# Fitting an antibody to a Rogunavirus minor capsid protein

A methionine sits on one strand of this target, offering a flexible, greasy side chain amid polar and aromatic neighbours. The target is a minor capsid protein from Rogunavirus, possibly just one domain of it, and the binder is an antibody Fv.

Target sequence: MITATCVMTNGSFTLLNEYEFKLDPINDQVEIVSDDGFAWKLHNEFDGYYGCNDAKGKHVSFLVYE

Starting design: VH: QVQLVQSGAEVKKPGASVKVSCKASGYTYKTNLIGWFRQAPGQGLEWIGDIITSSGAANYNEIFKGKATMTADTSTNTAYMELSSLRSEDTAVYYCSRFDLETGFAYWGQGTLVTVSS VL: DIQMTQRPDSLSASVGDRVTMSCKSSQSLYNSQKKKNFLTWYQQKPGQPPKLLIYWASTRASGVPDRFSGSGSGTDFTFTISSLQPEDIATYYCQNAKDEPPTFGQGTKVEIK

The two are predicted to dock like this:
């Protein structure tokens, strides 16, 4: 399990909190659980960023530091 | 030694568009997350949005959706912010800032004055 | 959105005076995971961008003189200049760093008598 910091939020995640990622090797994606307990699939955004848009077009993004 | 250099001042008429650039240099992993802000004369700062320059992924303040468009060119390490349908109320200094996980928006460009007048 | 209110709007003091100003947020800026208040103070001089002075409510940024300090927690924060210097003439802003959108107070303008 790797951890990443929330750097863009839609309210389902707390800005600057650390979250644990679960890799999805099939789709080069990561899985993360929001503060209210729902699983999200995130895409590689390069340079250590992972994220996606919600249904309203708001972006969530997370940064993995080495 | 992070430096953000913005494009020069602009004078525009109502209804026009303007595109402001923000070029990053110096030691960094990359200028990866850039925030854009504006400051109208005699006013405080307003957040326009953030962009992750490696992917172009962006979040906007609701009040700037449809007004501002942020883009990035990774080959030149430059972020852009375009304002459309300019009105006199858009007269302001526009800043880019690089986000840091610990200190937040600690590194700022010099600002770009956009003046909208008839 | 978290609203930030600063007091006073302006103040005038002599070189060497202790200067204080307040910042109040409409919601708590405390982050329980990081155990920090995500409140930032900036200095801005005319014609210049904001300069980071204090983050996490009380931590001075690198290179910032000791006379600048921040304190407070939750929704109530104070910024202090222990001995005002001529080069401290500026407007000071607090910023919510807890949540999106990042929001700023209206500023406190500091002048020398």
């Amino acid at each position: 399990m790797i951890t990443a910091t929330c750097v863009m939020t839609n309210g389902s995640f707390t800005l600057l909190n650390e979250y644990e990622f679960k890799l999805d090797p099939i789709n080069d994606q990561v899985e993360i659980v929001s503060d209210d307990g729902f699983a999200w699939k995130l895409h590689n955004e390069f340079d250590g960023y992972y994220g996606c848009n919600d249904a309203k077009g708001k972006h969530v993004s997370f940064l993995v530091y080495e | 030694q992070v430096q953000l250099v913005q494009s020069g001042a602009e004078v525009k008429k109502p209804g026009a568009s303007v595109k402001v650039s923000c070029k990053a240099s110096g030691y960094t992993y990359k200028t990866n997350l850039i925030g854009w802000f504006r400051q109208a004369p005699g006013q405080g700062l307003e957040w326009i949005g953030d962009i992750i320059t490696s992917s172009g992924a962006a979040n906007y303040n609701e009040i700037f959706k449809g007004k501002a468009t942020m883009t990035a060119d990774t080959s030149t390490n430059t972020a852009y912010m375009e304002l459309s349908s300019l009105r006199s109320e858009d007269t302001a200094v526009y800043y880019c800032s690089r986000f840091d996980l610990e200190t937040g928006f600690a590194y700022w460009g010099q600002g770009t004055l956009v003046t909208v007048s008839s | 959105d978290i609203q930030m209110t600063q007091r006073p709007d302006s103040l005038s003091a002599s070189v060497g005076d202790r200067v204080t100003m307040s910042c109040k947020s409409s919601q708590s800026l405390y982050n329980s995971q990081k155990k920090k208040n995500f409140l930032t103070w900036y200095q801005q001089k005319p014609g210049q961008p904001p300069k980071l002075l204090i983050y996490w409510a009380s931590t001075r940024a690198s290179g910032v003189p000791d006379r600048f300090s921040g304190s407070g927690s939750g929704t109530d924060f104070t910024f202090t200049i222990s001995s005002l210097q001529p080069e401290d003439i500026a407007t000071y802003y607090c910023q919510n760093a807890k949540d999106e959108p990042p929001t700023f107070g209206q500023g406190t303008k500091v002048e020398i008598k």

Every structure and binding effect here is computed, not measured. Binder residues are marked HC (heavy chain) or LC (light chain), and unmarked residues are the target's. Numbering runs sequentially along each chain.

At the start, CDR-H2 lies across the methionine, M8, as well as E45, Y49 and H59, while CDR-L1 meets L16, N17 and E18. A script picks each swap and applies it to the incumbent, the top-ranked design at that moment. A mutant takes over only if it ranks better.

## CDR-L1 beside N17 and E18

Q: What does LC Q33N do?

A: Predicted affinity falls. The glutamine rests against N17 and E18 and hydrogen bonds to the E18 backbone. Asparagine has the same amide but is a carbon shorter, and it touches only N17. Reach seems to matter here.

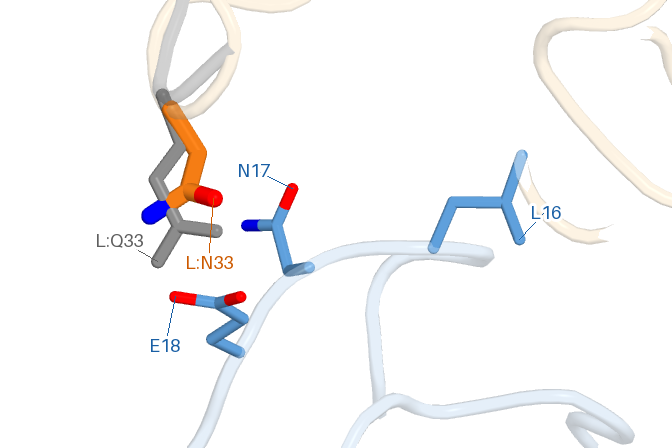
LC Q33N near L16, N17 and E18, with the old side chain gray, the new one orange and target residues blue. Here and below, any dashes link polar atoms that lie close in one sampled model; the discussion ignores those that don't recur across predictions.

Q: How does the charge reversal LC K34E fare?

A: It is expected to be a much weaker binder. The lysine lies along E18 and forms a salt bridge with it. Glutamate would put like charges together, a plausible cause, though the mutant's binding pose is too uncertain to read contacts from.

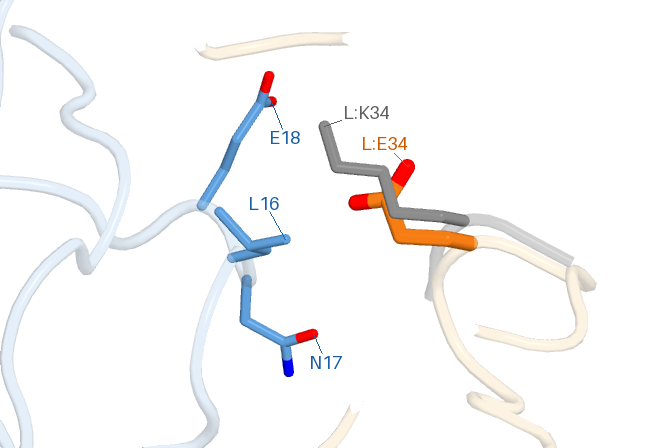
LC K34E, laid onto the earlier design's pose, near L16, N17 and E18.

## CDR-H2 from H59 to D47

Q: What happens with the larger side chain of HC A57L?

A: The mutant ranks worse. Alanine touches H59, and leucine extends to E45 as well. However, HC S54 loses its hydrogen bond to the E45 backbone, HC S55 leaves E45, and HC L101 leaves L63. The added bulk may push neighbours out of place.

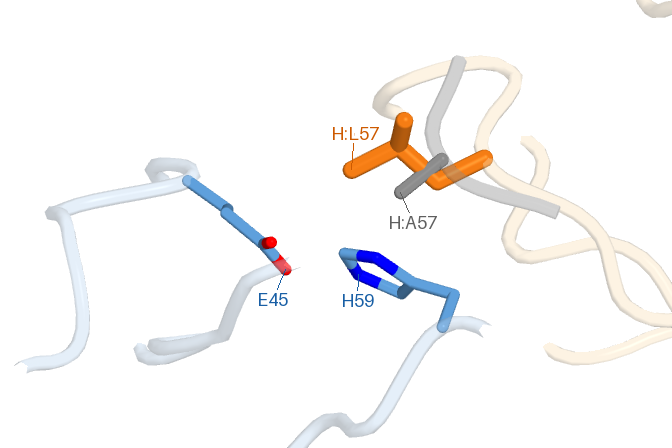
HC A57L with E45 and H59.

Q: And HC D50L, at the start of the loop?

A: Predicted affinity rises, and this mutant becomes the incumbent. Aspartate only grazes M8, whereas leucine settles against it. HC L33 also gains Y49 and LC E100 hydrogen bonds to the T9 backbone, although the bond from HC S54 to E45 goes. An acid is probably costly beside the nonpolar methionine, where it would have to shed water.

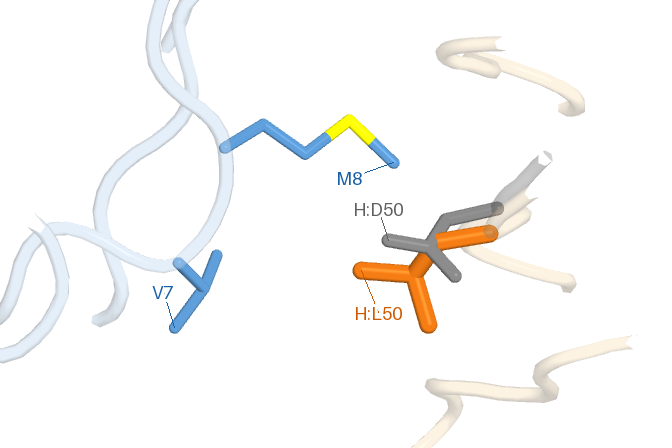
HC D50L with V7 and M8.

Q: Does HC S54T make a difference?

A: Predicted affinity holds about level. Serine touches D47 in this incumbent, and so does threonine. There is apparently room for an extra methyl group, but no reward for it.

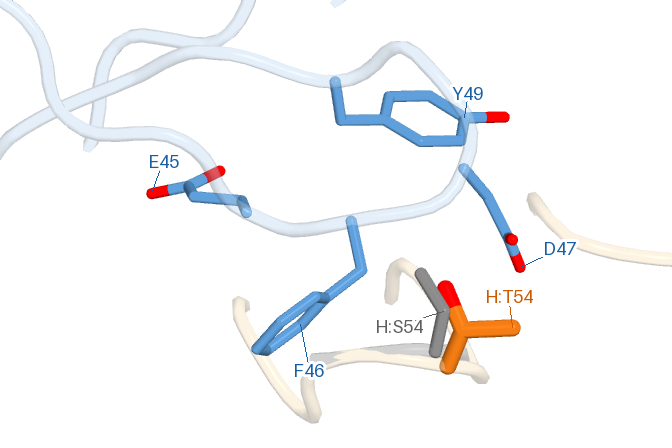
HC S54T with E45, F46, D47 and Y49.

## The polar contacts of CDR-L1 and CDR-H2

Q: What about a ring in CDR-L1, with LC K34H?

A: The predicted effect is neutral. The lysine's salt bridge with E18 gives way to a hydrogen bond from histidine to the L16 backbone. Histidine is usually uncharged, so the bridge looks replaceable by another polar contact.

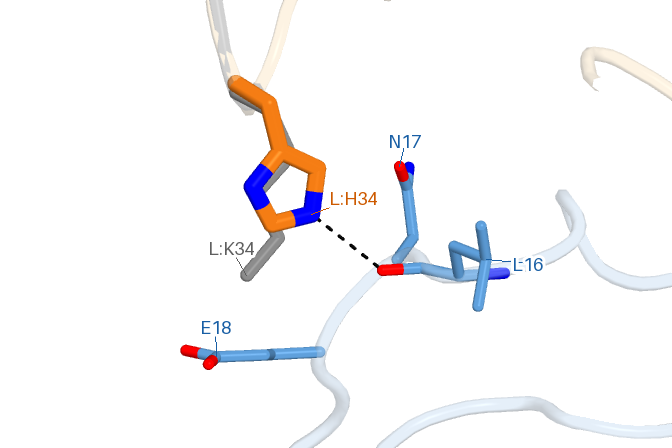
LC K34H with L16, N17 and E18.

Q: How does HC N59L, in CDR-H2, turn out?

A: It is predicted to weaken binding sharply. Asparagine nestles against M8, K58 and H59 and hydrogen bonds to the backbones of T9 and H59. Leucine still touches M8 and K58 but cannot make those bonds, and HC S54 loses D47 too. Leaving backbone groups without a polar partner probably accounts for much of the cost.

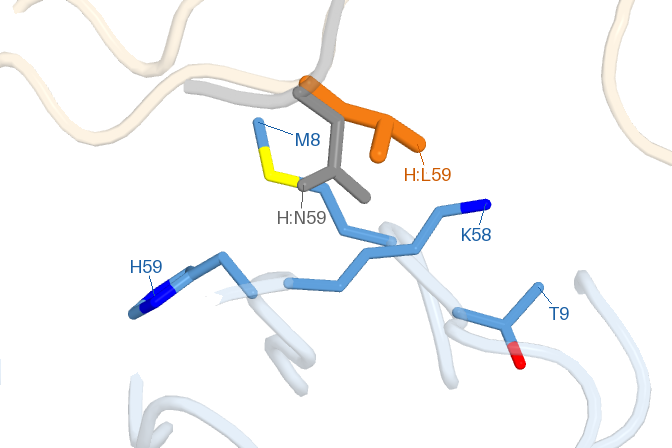
HC N59L with M8, T9, K58 and H59.

Q: And HC N59D at the same spot?

A: It ranks about the same as the incumbent. Aspartate also gives up the backbone bonds, along with the H59 contact, but it stays against M8 and forms a salt bridge with K58. LC E100 pairs with K58 as well. These charge pairs may supply the compensation that leucine cannot.

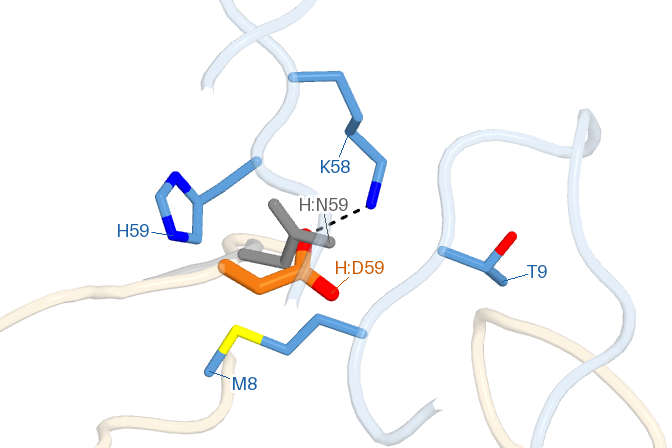
HC N59D with M8, T9, K58 and H59.

Q: What comes of LC K34R?

A: Predicted affinity hardly moves. Arginine keeps the positive charge but not the salt bridge, instead leaning on E18 and hydrogen bonding to the L16 backbone. Elsewhere, HC N59 loses touch with K58. With lysine, histidine and arginine all comparable, this position seems to accept varied hydrogen bond donors.

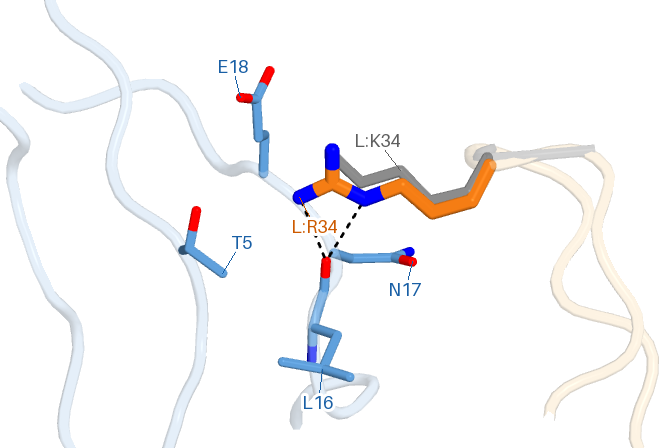
LC K34R with T5, L16, N17 and E18.

Q: What does LC N31T do in the same loop?

A: The predicted effect is strongly negative. Asparagine hydrogen bonds to N17, while threonine merely touches T14, and HC N59 again loses K58. The shorter, branched threonine probably cannot place its hydroxyl where the amide was.

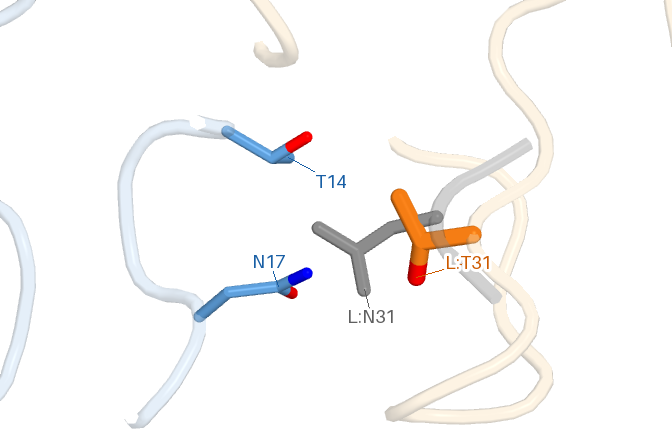
LC N31T with T14 and N17, the old binder laid onto the new pose.

Q: How does LC Q33D compare?

A: This mutant is expected to be a weaker binder. Like asparagine before it, aspartate keeps N17 but loses the glutamine's contact with E18 and the bond to its backbone. Negative charge near E18 may not help, but shortness is what the two replacements share.

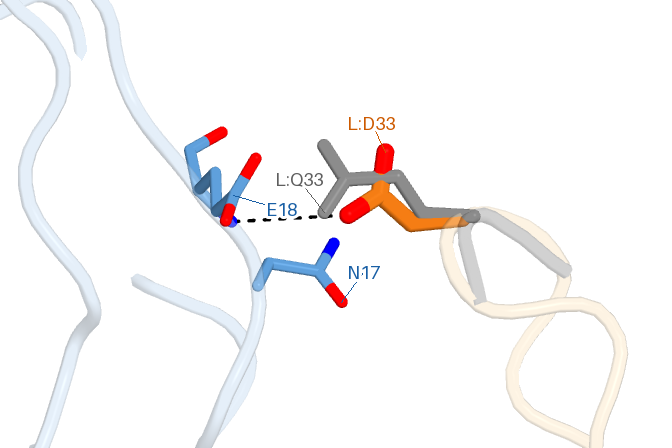
LC Q33D with N17 and E18.

## CDR-H2 around M8 and Y49

Q: What happens when HC L50K brings in a positive charge?

A: The ranking is essentially unchanged, so leucine stays. Lysine keeps the M8 contact and adds a hydrogen bond to the V7 backbone. LC E100 gains L15, while HC N59 loses K58. Lysine's long hydrocarbon stem can stand in for leucine, which suggests that the earlier gain owes much to removing the short acid.

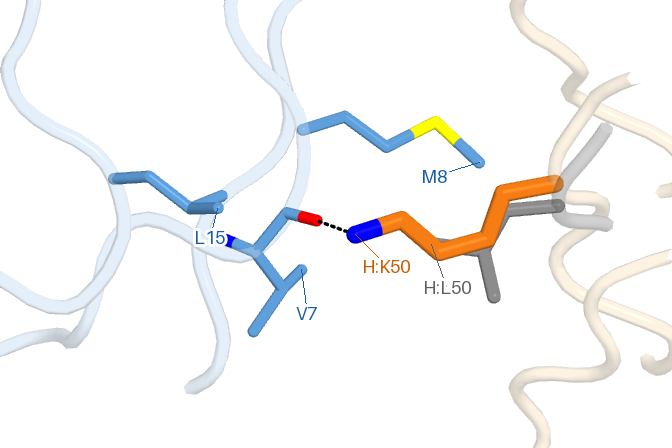
HC L50K with V7, M8 and L15.

Q: Does trimming the next residue, HC I51V, matter?

A: The swap is predicted to leave binding much as it is. Isoleucine and valine both only brush M8, so the missing carbon has little to do at the interface.

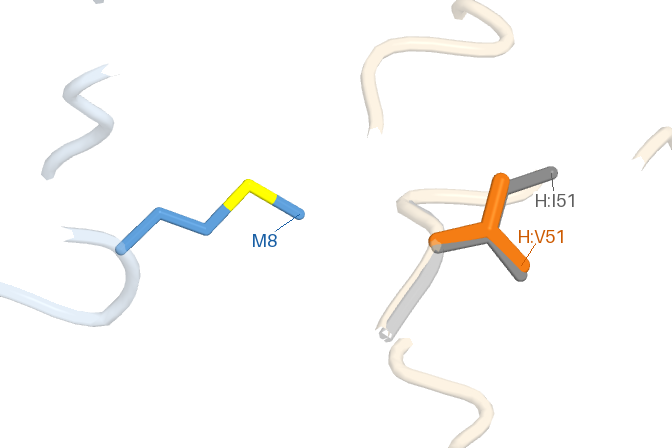
HC I51V with M8.

Q: What about HC I52L, which exchanges one isomer for another?

A: Predicted affinity rises sharply, and the incumbent now carries HC D50L+I52L. Isoleucine touches M8 and Y49, whereas leucine lies against E45 and Y49. HC S54 regains its bond to the E45 backbone and touches F46, and HC L33 shifts from Y49 to M8. Meanwhile HC L50 leaves M8 and HC N59 leaves K58. Moving the branch point outward seems to let the loop seat better along E45 and F46.

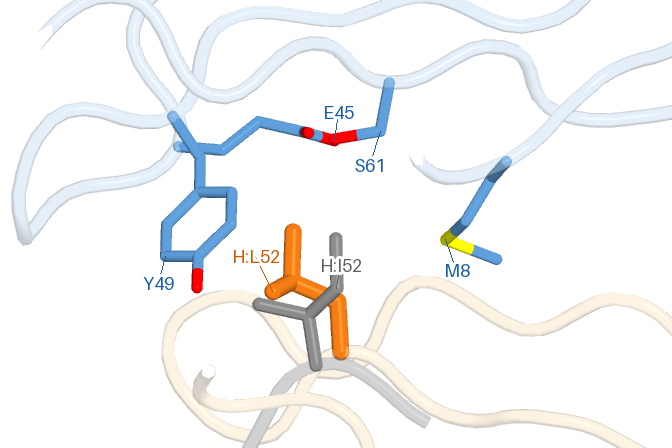
HC I52L with M8, E45, Y49 and S61.

Q: How does an aromatic ring fare in HC S54F?

A: The mutant ranks far worse. Serine hydrogen bonds to the E45 backbone and touches F46 and D47, but phenylalanine keeps only F46. HC N32 also loses its hydrogen bond to D47, though HC L50 returns to M8. Given threonine's earlier tie, the spot appears to suit a small hydroxyl side chain.

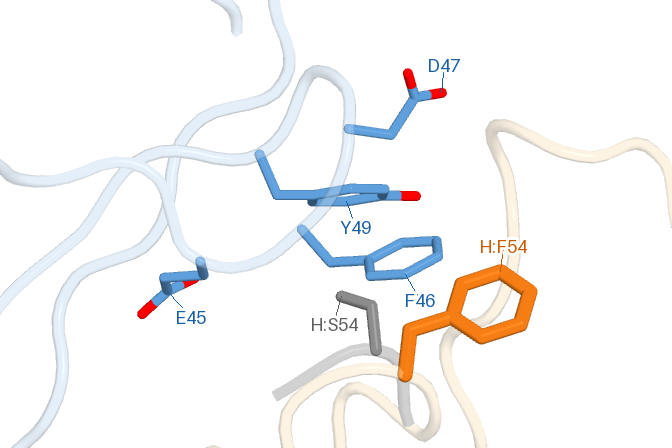
HC S54F with E45, F46, D47 and Y49.

## CDR-L1 and CDR-H1

Q: What does removing a side chain with LC K35G do?

A: The predicted effect is negligible. Neither lysine nor glycine makes lasting contact with the target, so unlike its neighbour LC K34, this residue seems to be a bystander.

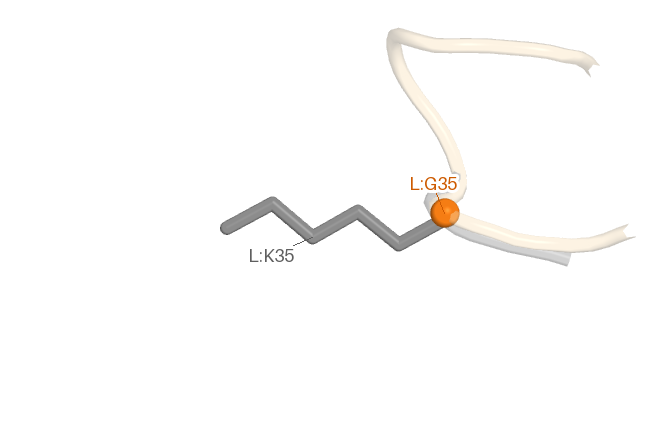
LC K35G, with no target residue close enough to draw.

Q: And HC T31L, in CDR-H1?

A: It ranks about level with the incumbent. Threonine skims Y49, while leucine finds no consistent partner. HC K30 gains a salt bridge with D47, but HC N32 loses its hydrogen bond to D47 and its backbone bond to Y49. These changes may roughly cancel.

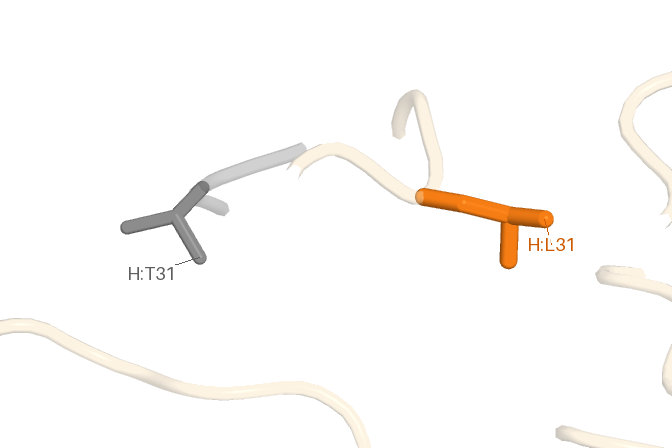
HC T31L, the old binder laid onto the new pose, with no target residue close enough to draw.

## The whole interface

The best design overall is HC D50L+I52L, with the light chain unchanged. It is expected to be a much stronger binder than the starting design, and its interface is modelled with confidence.

Final design: VH: QVQLVQSGAEVKKPGASVKVSCKASGYTYKTNLIGWFRQAPGQGLEWIGLILTSSGAANYNEIFKGKATMTADTSTNTAYMELSSLRSEDTAVYYCSRFDLETGFAYWGQGTLVTVSS VL: DIQMTQRPDSLSASVGDRVTMSCKSSQSLYNSQKKKNFLTWYQQKPGQPPKLLIYWASTRASGVPDRFSGSGSGTDFTFTISSLQPEDIATYYCQNAKDEPPTFGQGTKVEIK

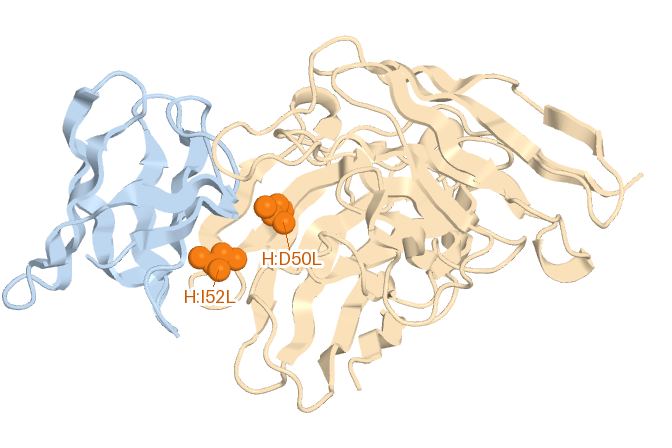
The final complex, with the target pale blue, the binder pale orange and the side chains that differ from the start as orange spheres.

## What this target wants

Around V7, M8 and Y49, the predictions favor well-shaped nonpolar side chains. HC L33 covers V7 and M8, and leucine suits HC 52 far better than isoleucine. At HC 50, leucine or lysine is preferred to aspartate. HC F99 and LC F38 cover L16, though neither is tested by a swap.

Along E45 to D47, they favor serine or threonine at HC 54, with HC N32 bonding to D47 and Y49. Nearby, HC 57 does better as a small alanine. HC 59 needs a polar partner for the target, either asparagine for the T9 and H59 backbones or aspartate for K58.

At L16 to E18, they favor asparagine at LC 31, the reach of glutamine at LC 33, and lysine, arginine or histidine at LC 34.

The predictions argue against acids at LC 34 and HC 50, shorter side chains at LC 31 and LC 33, extra hydrophobic bulk at HC 54 and HC 57, and leucine in place of the polar group at HC 59.